User: The target is pyrimidine 5'-nucleotidase YjjG from Flavobacteriia.

Target sequence: MLAINSLTTLFFDLDHTLWDFETNSAMTFQKIFNEEKINFSLERFIETYSPINHDCWKRYRNNKITHQELRVQRLERTFQALEYSCSPELLDRINQRYVDYLSDFTQLFEGTQQLLFKLGKRYEMHIITNGFDTVQYHKMNNSGLQPFFGKVFTAEGVGFKKPSPQIFEFALNDTGKKASESLMIGDSLEADVEGALNVSMQAIHFNSHGESVHNLCPIVYSMKELERLLL

Starting nanobody, numbered sequentially: QVQLQESGGGLVQAGGSLRLSCAASGIILSEAFVAWYRQTPGKQRERIAIIHLGGSIHYVDSVKGRFTISRDDAKNTMYLQMNSLIPEDTAVYYCNLLALLRGKLYSFWGRGTQVTVSS

The two are predicted to dock like this:
Amino acid sequence: MLAINSLTTLFFDLDHTLWDFETNSAMTFQKIFNEEKINFSLERFIETYSPINHDCWKRYRNNKITHQELRVQRLERTFQALEYSCSPELLDRINQRYVDYLSDFTQLFEGTQQLLFKLGKRYEMHIITNGFDTVQYHKMNNSGLQPFFGKVFTAEGVGFKKPSPQIFEFALNDTGKKASESLMIGDSLEADVEGALNVSMQAIHFNSHGESVHNLCPIVYSMKELERLLL
Amino acid sequence: QVQLQESGGGLVQAGGSLRLSCAASGIILSEAFVAWYRQTPGKQRERIAIIHLGGSIHYVDSVKGRFTISRDDAKNTMYLQMNSLIPEDTAVYYCNLLALLRGKLYSFWGRGTQVTVSS
């Protein structure tokens, strides 16, 4: 049960929670495939890519691969699994263009901006993300999210990744907020929910991926459901 | 109709101060997110200071400690006090207001006012 009456501050994850990463990523790959004249089913690519990308991010969070290895391995593993022959030169171009184009796409989950406006009446709001400084900045600017948030704490900028307690503790200290009055909203059970609970923050799991249910905190599947919890 | 009118810009020597004002009509500032942005040629507008609906204030690092955003609800006017100005502060400054009207989100901008900091 959430202790809503004590909350003053909300911390949001960006990707898969506010910014519709899967849709924007698919649009990015469609553009790249068109430009490089890759004659391969985008749907099959995305179906293979999404679980591999998820695994690469998990390994990155657990310090089993570096950031650079993550960027390369997710594409390599995907093309290998699809048995699509991809030269090292083509792989490098796809990787660079993905980074260059991704933040140009601006899809948010339905109702996001309207809800953030309403929440801004009651709550101070900030971002905690495992993403990278420049990329997350452009996503927020291009999608119109920047006005709603005071500060953006990135793994790159702070030097620690979620679920490490240090990034949550840094965010609380830098904003001058108490864990007992703060709530984390994110899509990752490990990084967002468990990470926040381990530092005595409250949590809501924004289950944008159809993940398994649990009893650690409330689970929501839309901005409408999130609004009903936070009013 | 919503109108935002900036004033107070101009030419100033490095180390000097300016106070920008943004008078609003057609909307109540205390019911909106209010912010100052700046833009140099060839770059995106940068939000440099904001007052959130709940009253919290945030600054980008490059102006923190030198600039102060404030709002006078009785005059429906927001301000930006700019101290210890440096040439890198040279830009067009815009006031911005983000409001929810009849369930739809609107962003309102002033025309901008030039600030030029000479060395």

Advisor: All structures and effects here are computed, and none has been confirmed by experiment.

User: In the binder's CDR3, Gly103 only grazes the target's Gln114. What does G103S do?

Advisor: The replacement is predicted to be neutral and is not kept. Serine makes the same faint contact, so its hydroxyl seems to add little.

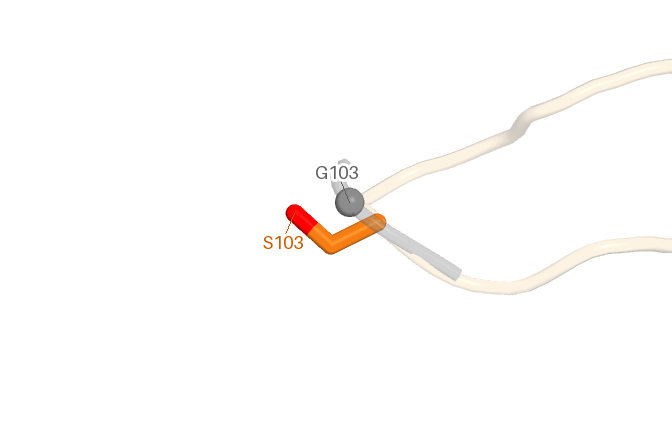
G103S, with no target residue near enough to draw; close-ups show old side chains in gray, new ones in orange and target residues in blue. The close-ups each come from a single predicted structure, whose polar contacts are dashed; some don't hold up in repeat predictions, and the text doesn't count them.

User: Phe33 in CDR1 rests against the target's Phe117 and Phe148. What about F33K?

Advisor: This is a far poorer predicted binder, so Phe33 stays. No reliable bound arrangement emerges, probably because a charged amine suits this aromatic patch badly.

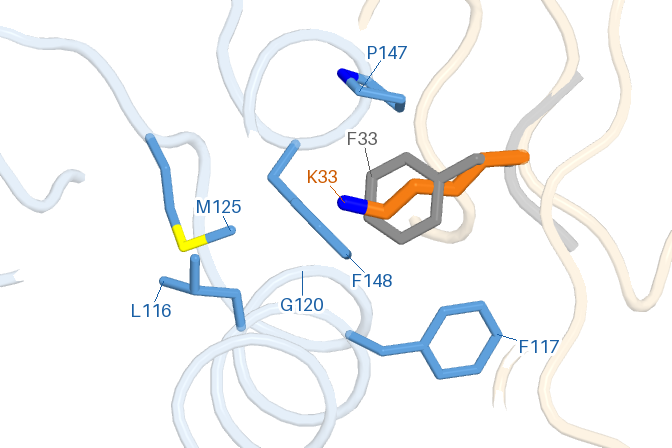
F33K beside target Phe117, Pro147 and Phe148.

User: How does L100E fare? This CDR3 leucine touches the target's Phe117 and Lys118.

Advisor: It is predicted to boost binding and enters the working design. Glu100 retains only the Phe117 contact, which doesn't explain the gain. Elsewhere, the binder's framework adds hydrogen bonds, from Gln44 to target His138 and from the Arg45 backbone to target Tyr137, and these may contribute.

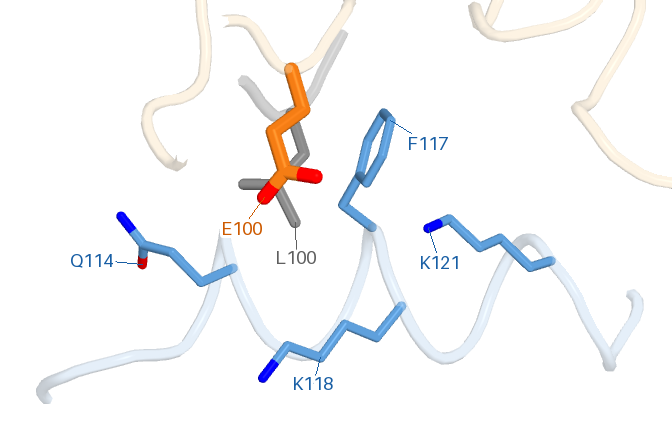
L100E with target Gln114, Phe117, Lys118 and Lys121.

User: His58 in CDR2 lies against the target's Gly150. What happens with H58N?

Advisor: Predicted binding is essentially unchanged, and histidine remains. Asn58 holds on to Gly150 and hydrogen-bonds to target Glu124, as does binder Ser56, while binder Asp61 forms a salt bridge with target Lys151. These polar links may only repay the cost of displacing water.

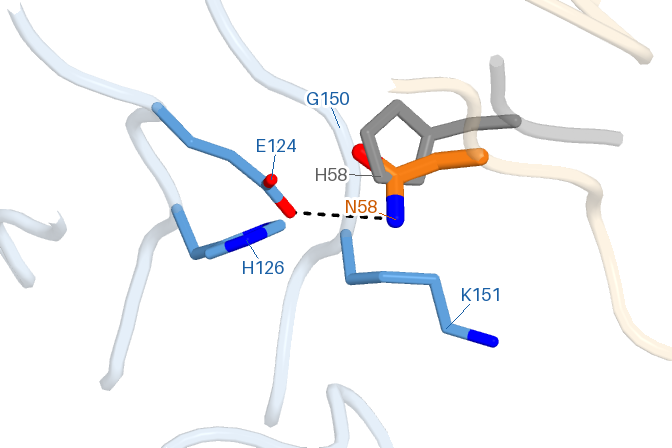
H58N near target Glu124, His126, Gly150 and Lys151.

User: And S56V, where the CDR2 serine just brushes the target's Glu124?

Advisor: The replacement is predicted to be deleterious and is dropped. Valine sits more closely against Glu124, but likely crowds the carboxylate without offering it a polar partner.

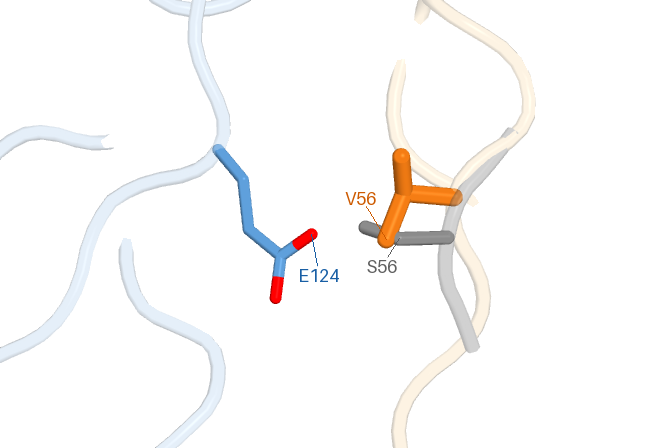
S56V next to target Glu124.

User: Binder Phe33 now contacts the target's Phe117, Pro147 and Phe148. What does F33Q do?

Advisor: It is predicted to diminish binding, so phenylalanine stays. Gln33 trades those contacts for a hydrogen bond to the Pro147 backbone. Binder Leu98 shifts from Pro147 to Phe117, and binder His58 bonds to target Glu124. Polar bonds apparently cannot make up for lost hydrophobic cover here.

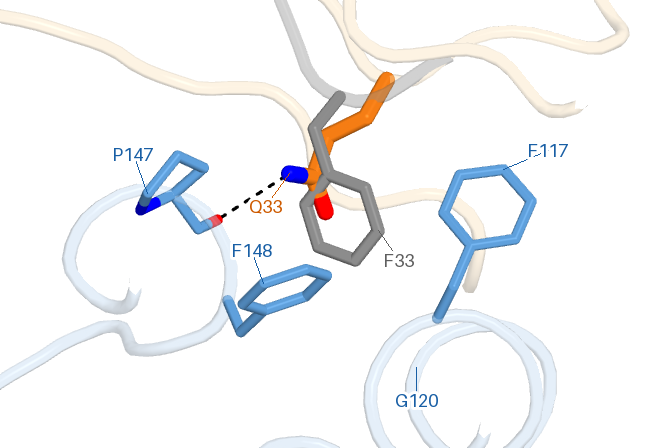
F33Q among target Phe117, Pro147 and Phe148.

User: What about H58F, at the binder histidine that meets target Gly150?

Advisor: This is a better predicted binder and becomes the working design. Phe58 spreads across the target's Glu124, His126, Gly150 and Lys151, suggesting that a broad nonpolar ring fits this surface. Hydrogen bonds also appear from binder Gln44 to target Asn142 and from binder Ser56 to Glu124.

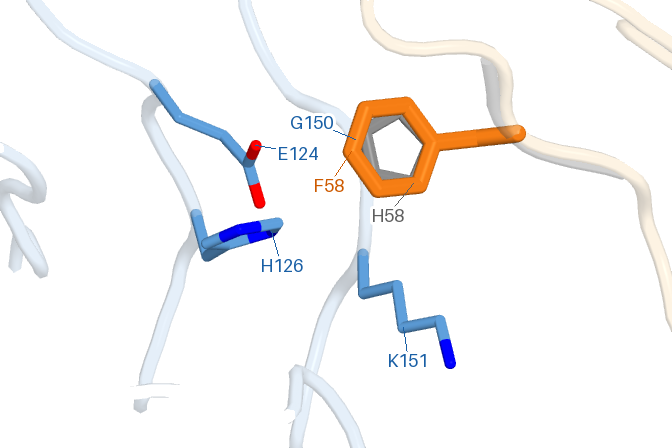
H58F with target Glu124, His126, Gly150 and Lys151.

User: Leu105 in CDR3 leans on the target's Gln113 and Phe117. How does L105D fare?

Advisor: It is predicted to be strongly deleterious, and leucine is retained. Asp105 still touches Phe117 and hydrogen-bonds to the target's Gln114 backbone, but loses Gln113. Placing a carboxylate against an aromatic ring is probably costly.

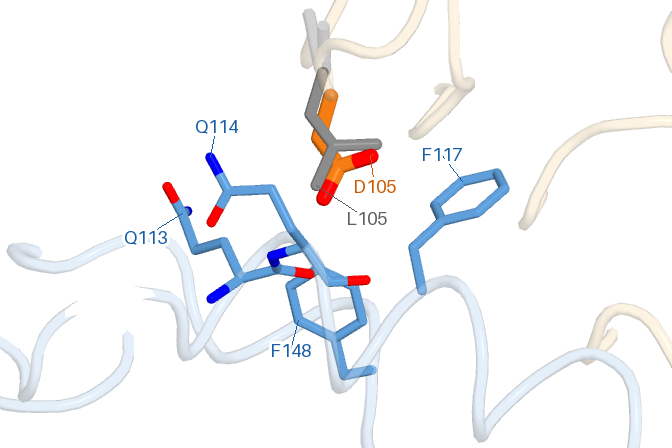
L105D near target Gln113, Gln114 and Phe117.

User: What does L98I do? That CDR3 leucine covers the target's Pro147 and Phe148.

Advisor: The predicted effect is neutral, so Leu98 stays. Isoleucine reaches the same residues, and the patch seems to accept either branching pattern.

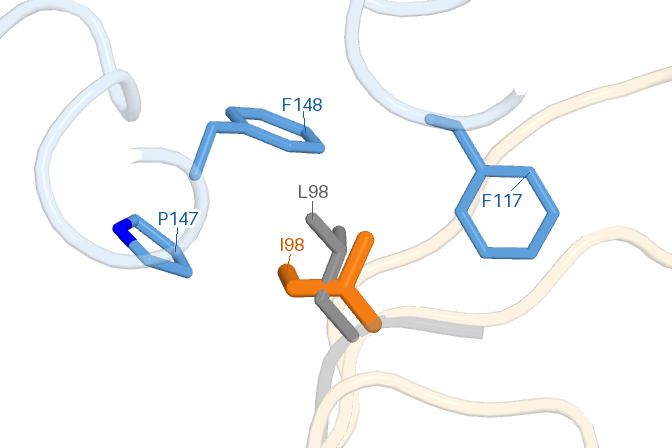
L98I against target Phe117, Pro147 and Phe148.

User: Next is E31R+L53K+L98M+L105A. Glu31 in CDR1 skims target Phe117, and Leu53 in CDR2 contacts Phe117, Gly120 and Lys121. Leu98 meets Pro147 and Phe148, while Leu105 meets Gln113 and Phe117. What happens?

Advisor: Together they are predicted to diminish binding sharply, and none is kept. The complex has no dependable modelled arrangement. Adding positive charge near the target's Lys121 while thinning the hydrophobic cover on Phe117 could be responsible, but no single replacement can be blamed.

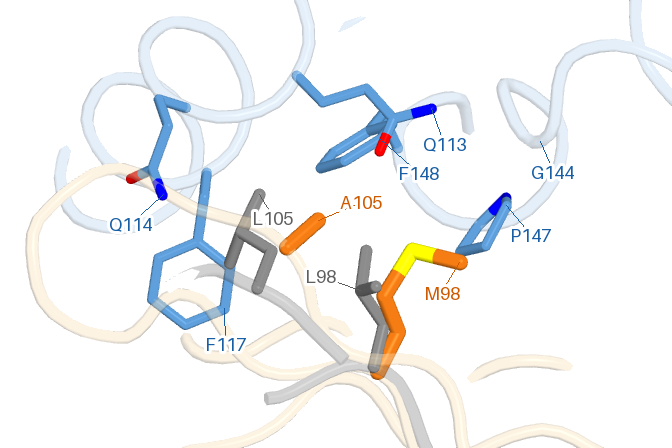
L98M and L105A overlaid on the working design's pose, near target Gln113, Phe117, Pro147 and Phe148.

User: And F33I+G54R+K104Q+L105I? Phe33 touches target Phe117 and Phe148, and Gly54 in CDR2 grazes Gly120. Lys104 in CDR3 has no consistent partner, and Leu105 lies against Gln113 and Phe117.

Advisor: The combination is predicted to be beneficial, and the working design takes all four. Ile33 contacts the target's Phe117, Pro147 and Phe148. Arg54 runs along Gly120, Lys121, Arg122 and Tyr123, hydrogen-bonding to the Arg122 backbone. Gln104 brushes Gln114, and Ile105 adds Gln114 to leucine's contacts. A wider interface that stays hydrophobic in the middle may explain the gain, though the individual contributions cannot be separated.

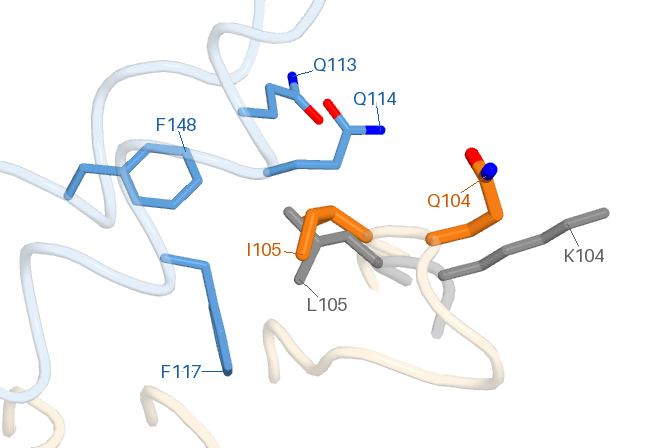
L105I and K104Q with target Gln113, Gln114, Phe117 and Phe148.

User: Binder Phe58 spans the target's Glu124, His126, Gly150 and Lys151. What about F58L?

Advisor: Leucine makes a poorer predicted binder, so the ring stays. Leu58 reaches only Gly150, and binder His52 loses target Phe149, although binder Gln44 gains contact with Tyr137 and binder Gln104 bonds to Gln114. Hydrophobicity alone seems insufficient at position 58 without the ring's breadth.

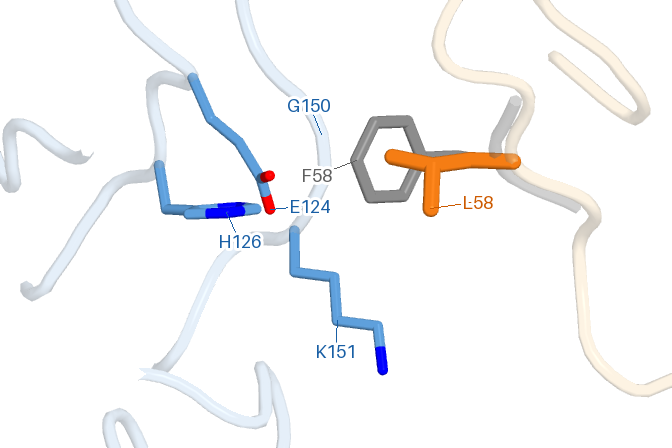
F58L beside target Glu124, His126, Gly150 and Lys151.

User: Binder Ser56 is in only light contact with target Glu124. What does S56R do?

Advisor: It is predicted to be neutral and is not carried forward. Arg56 forms a salt bridge with Glu124 but also approaches the target's positively charged Lys177. Binder Ile33 loses Phe148, and binder Gln44 loses its bond to His138, so gains and losses may cancel.

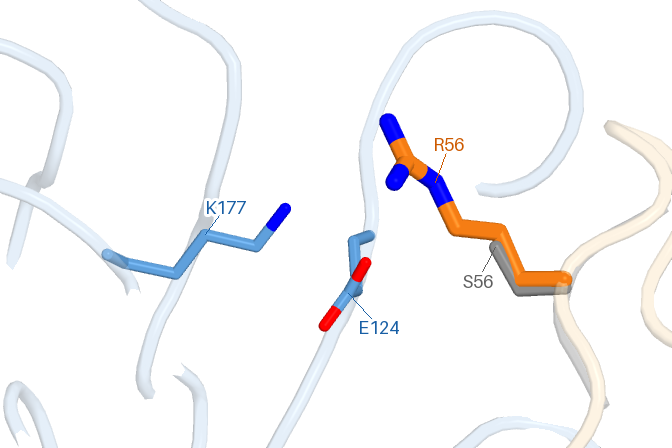
S56R with target Glu124 and Lys177.

User: How about E100Y, where the binder's glutamate touches target Phe117?

Advisor: Predicted binding holds about level, and Glu100 remains. Tyrosine contacts the target's Gln114, Phe117 and Lys118 without a net benefit. Negative charge therefore seems unnecessary here, and the contacts leave unclear why leucine does less well.

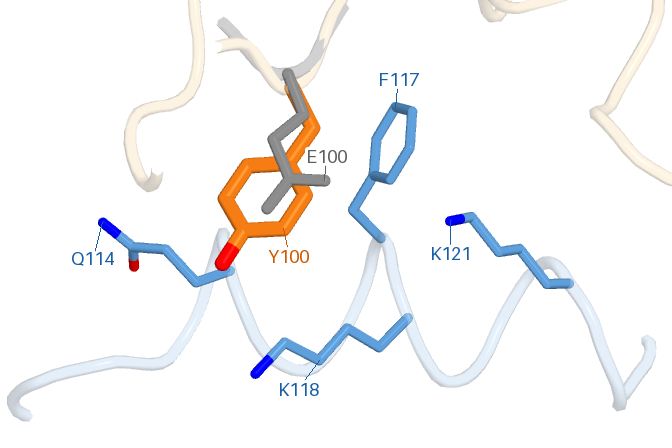
E100Y near target Gln114, Phe117, Lys118 and Lys121.

User: Which design is best overall, and what does this target want?

Advisor: The best carries F33I+G54R+H58F+L100E+K104Q+L105I. It is a far better predicted binder than the start, with a confidently modelled interface.

Final sequence: QVQLQESGGGLVQAGGSLRLSCAASGIILSEAIVAWYRQTPGKQRERIAIIHLRGSIFYVDSVKGRFTISRDDAKNTMYLQMNSLIPEDTAVYYCNLLAELRGQIYSFWGRGTQVTVSS

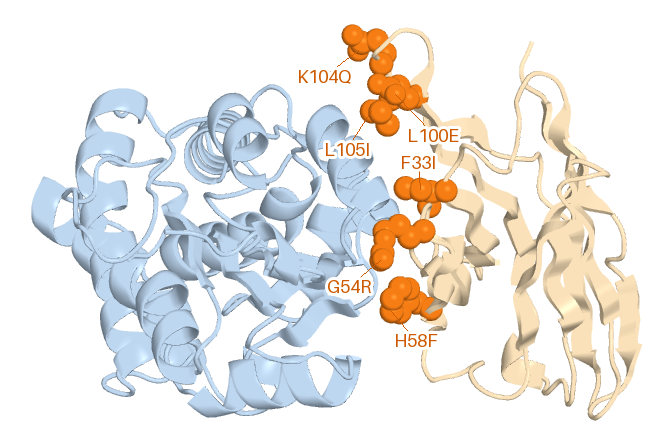
The final complex, with the target in pale blue, the binder in pale orange and side chains changed from the start as orange spheres.

The predictions favor hydrophobic side chains at binder positions 33, 53, 98 and 105, covering the target's Phe117, Pro147 and Phe148, and a broad aromatic ring at 58, over His126 and Gly150. Around these, binder Gln44, Arg45, Arg47 and His52 supply hydrogen bonds, though none was varied. Arg54 extends the interface to target Arg122, but its benefit is seen only in combination.

There is latitude for leucine or isoleucine at 98, glutamate or tyrosine at 100, and serine or arginine at 56. The predictions disfavor lysine or glutamine at 33, aspartate at 105, valine at 56 and trading the ring at 58 for leucine. Above all, they favor keeping nonpolar cover on the target's aromatic patch, even where a polar side chain would gain a hydrogen bond.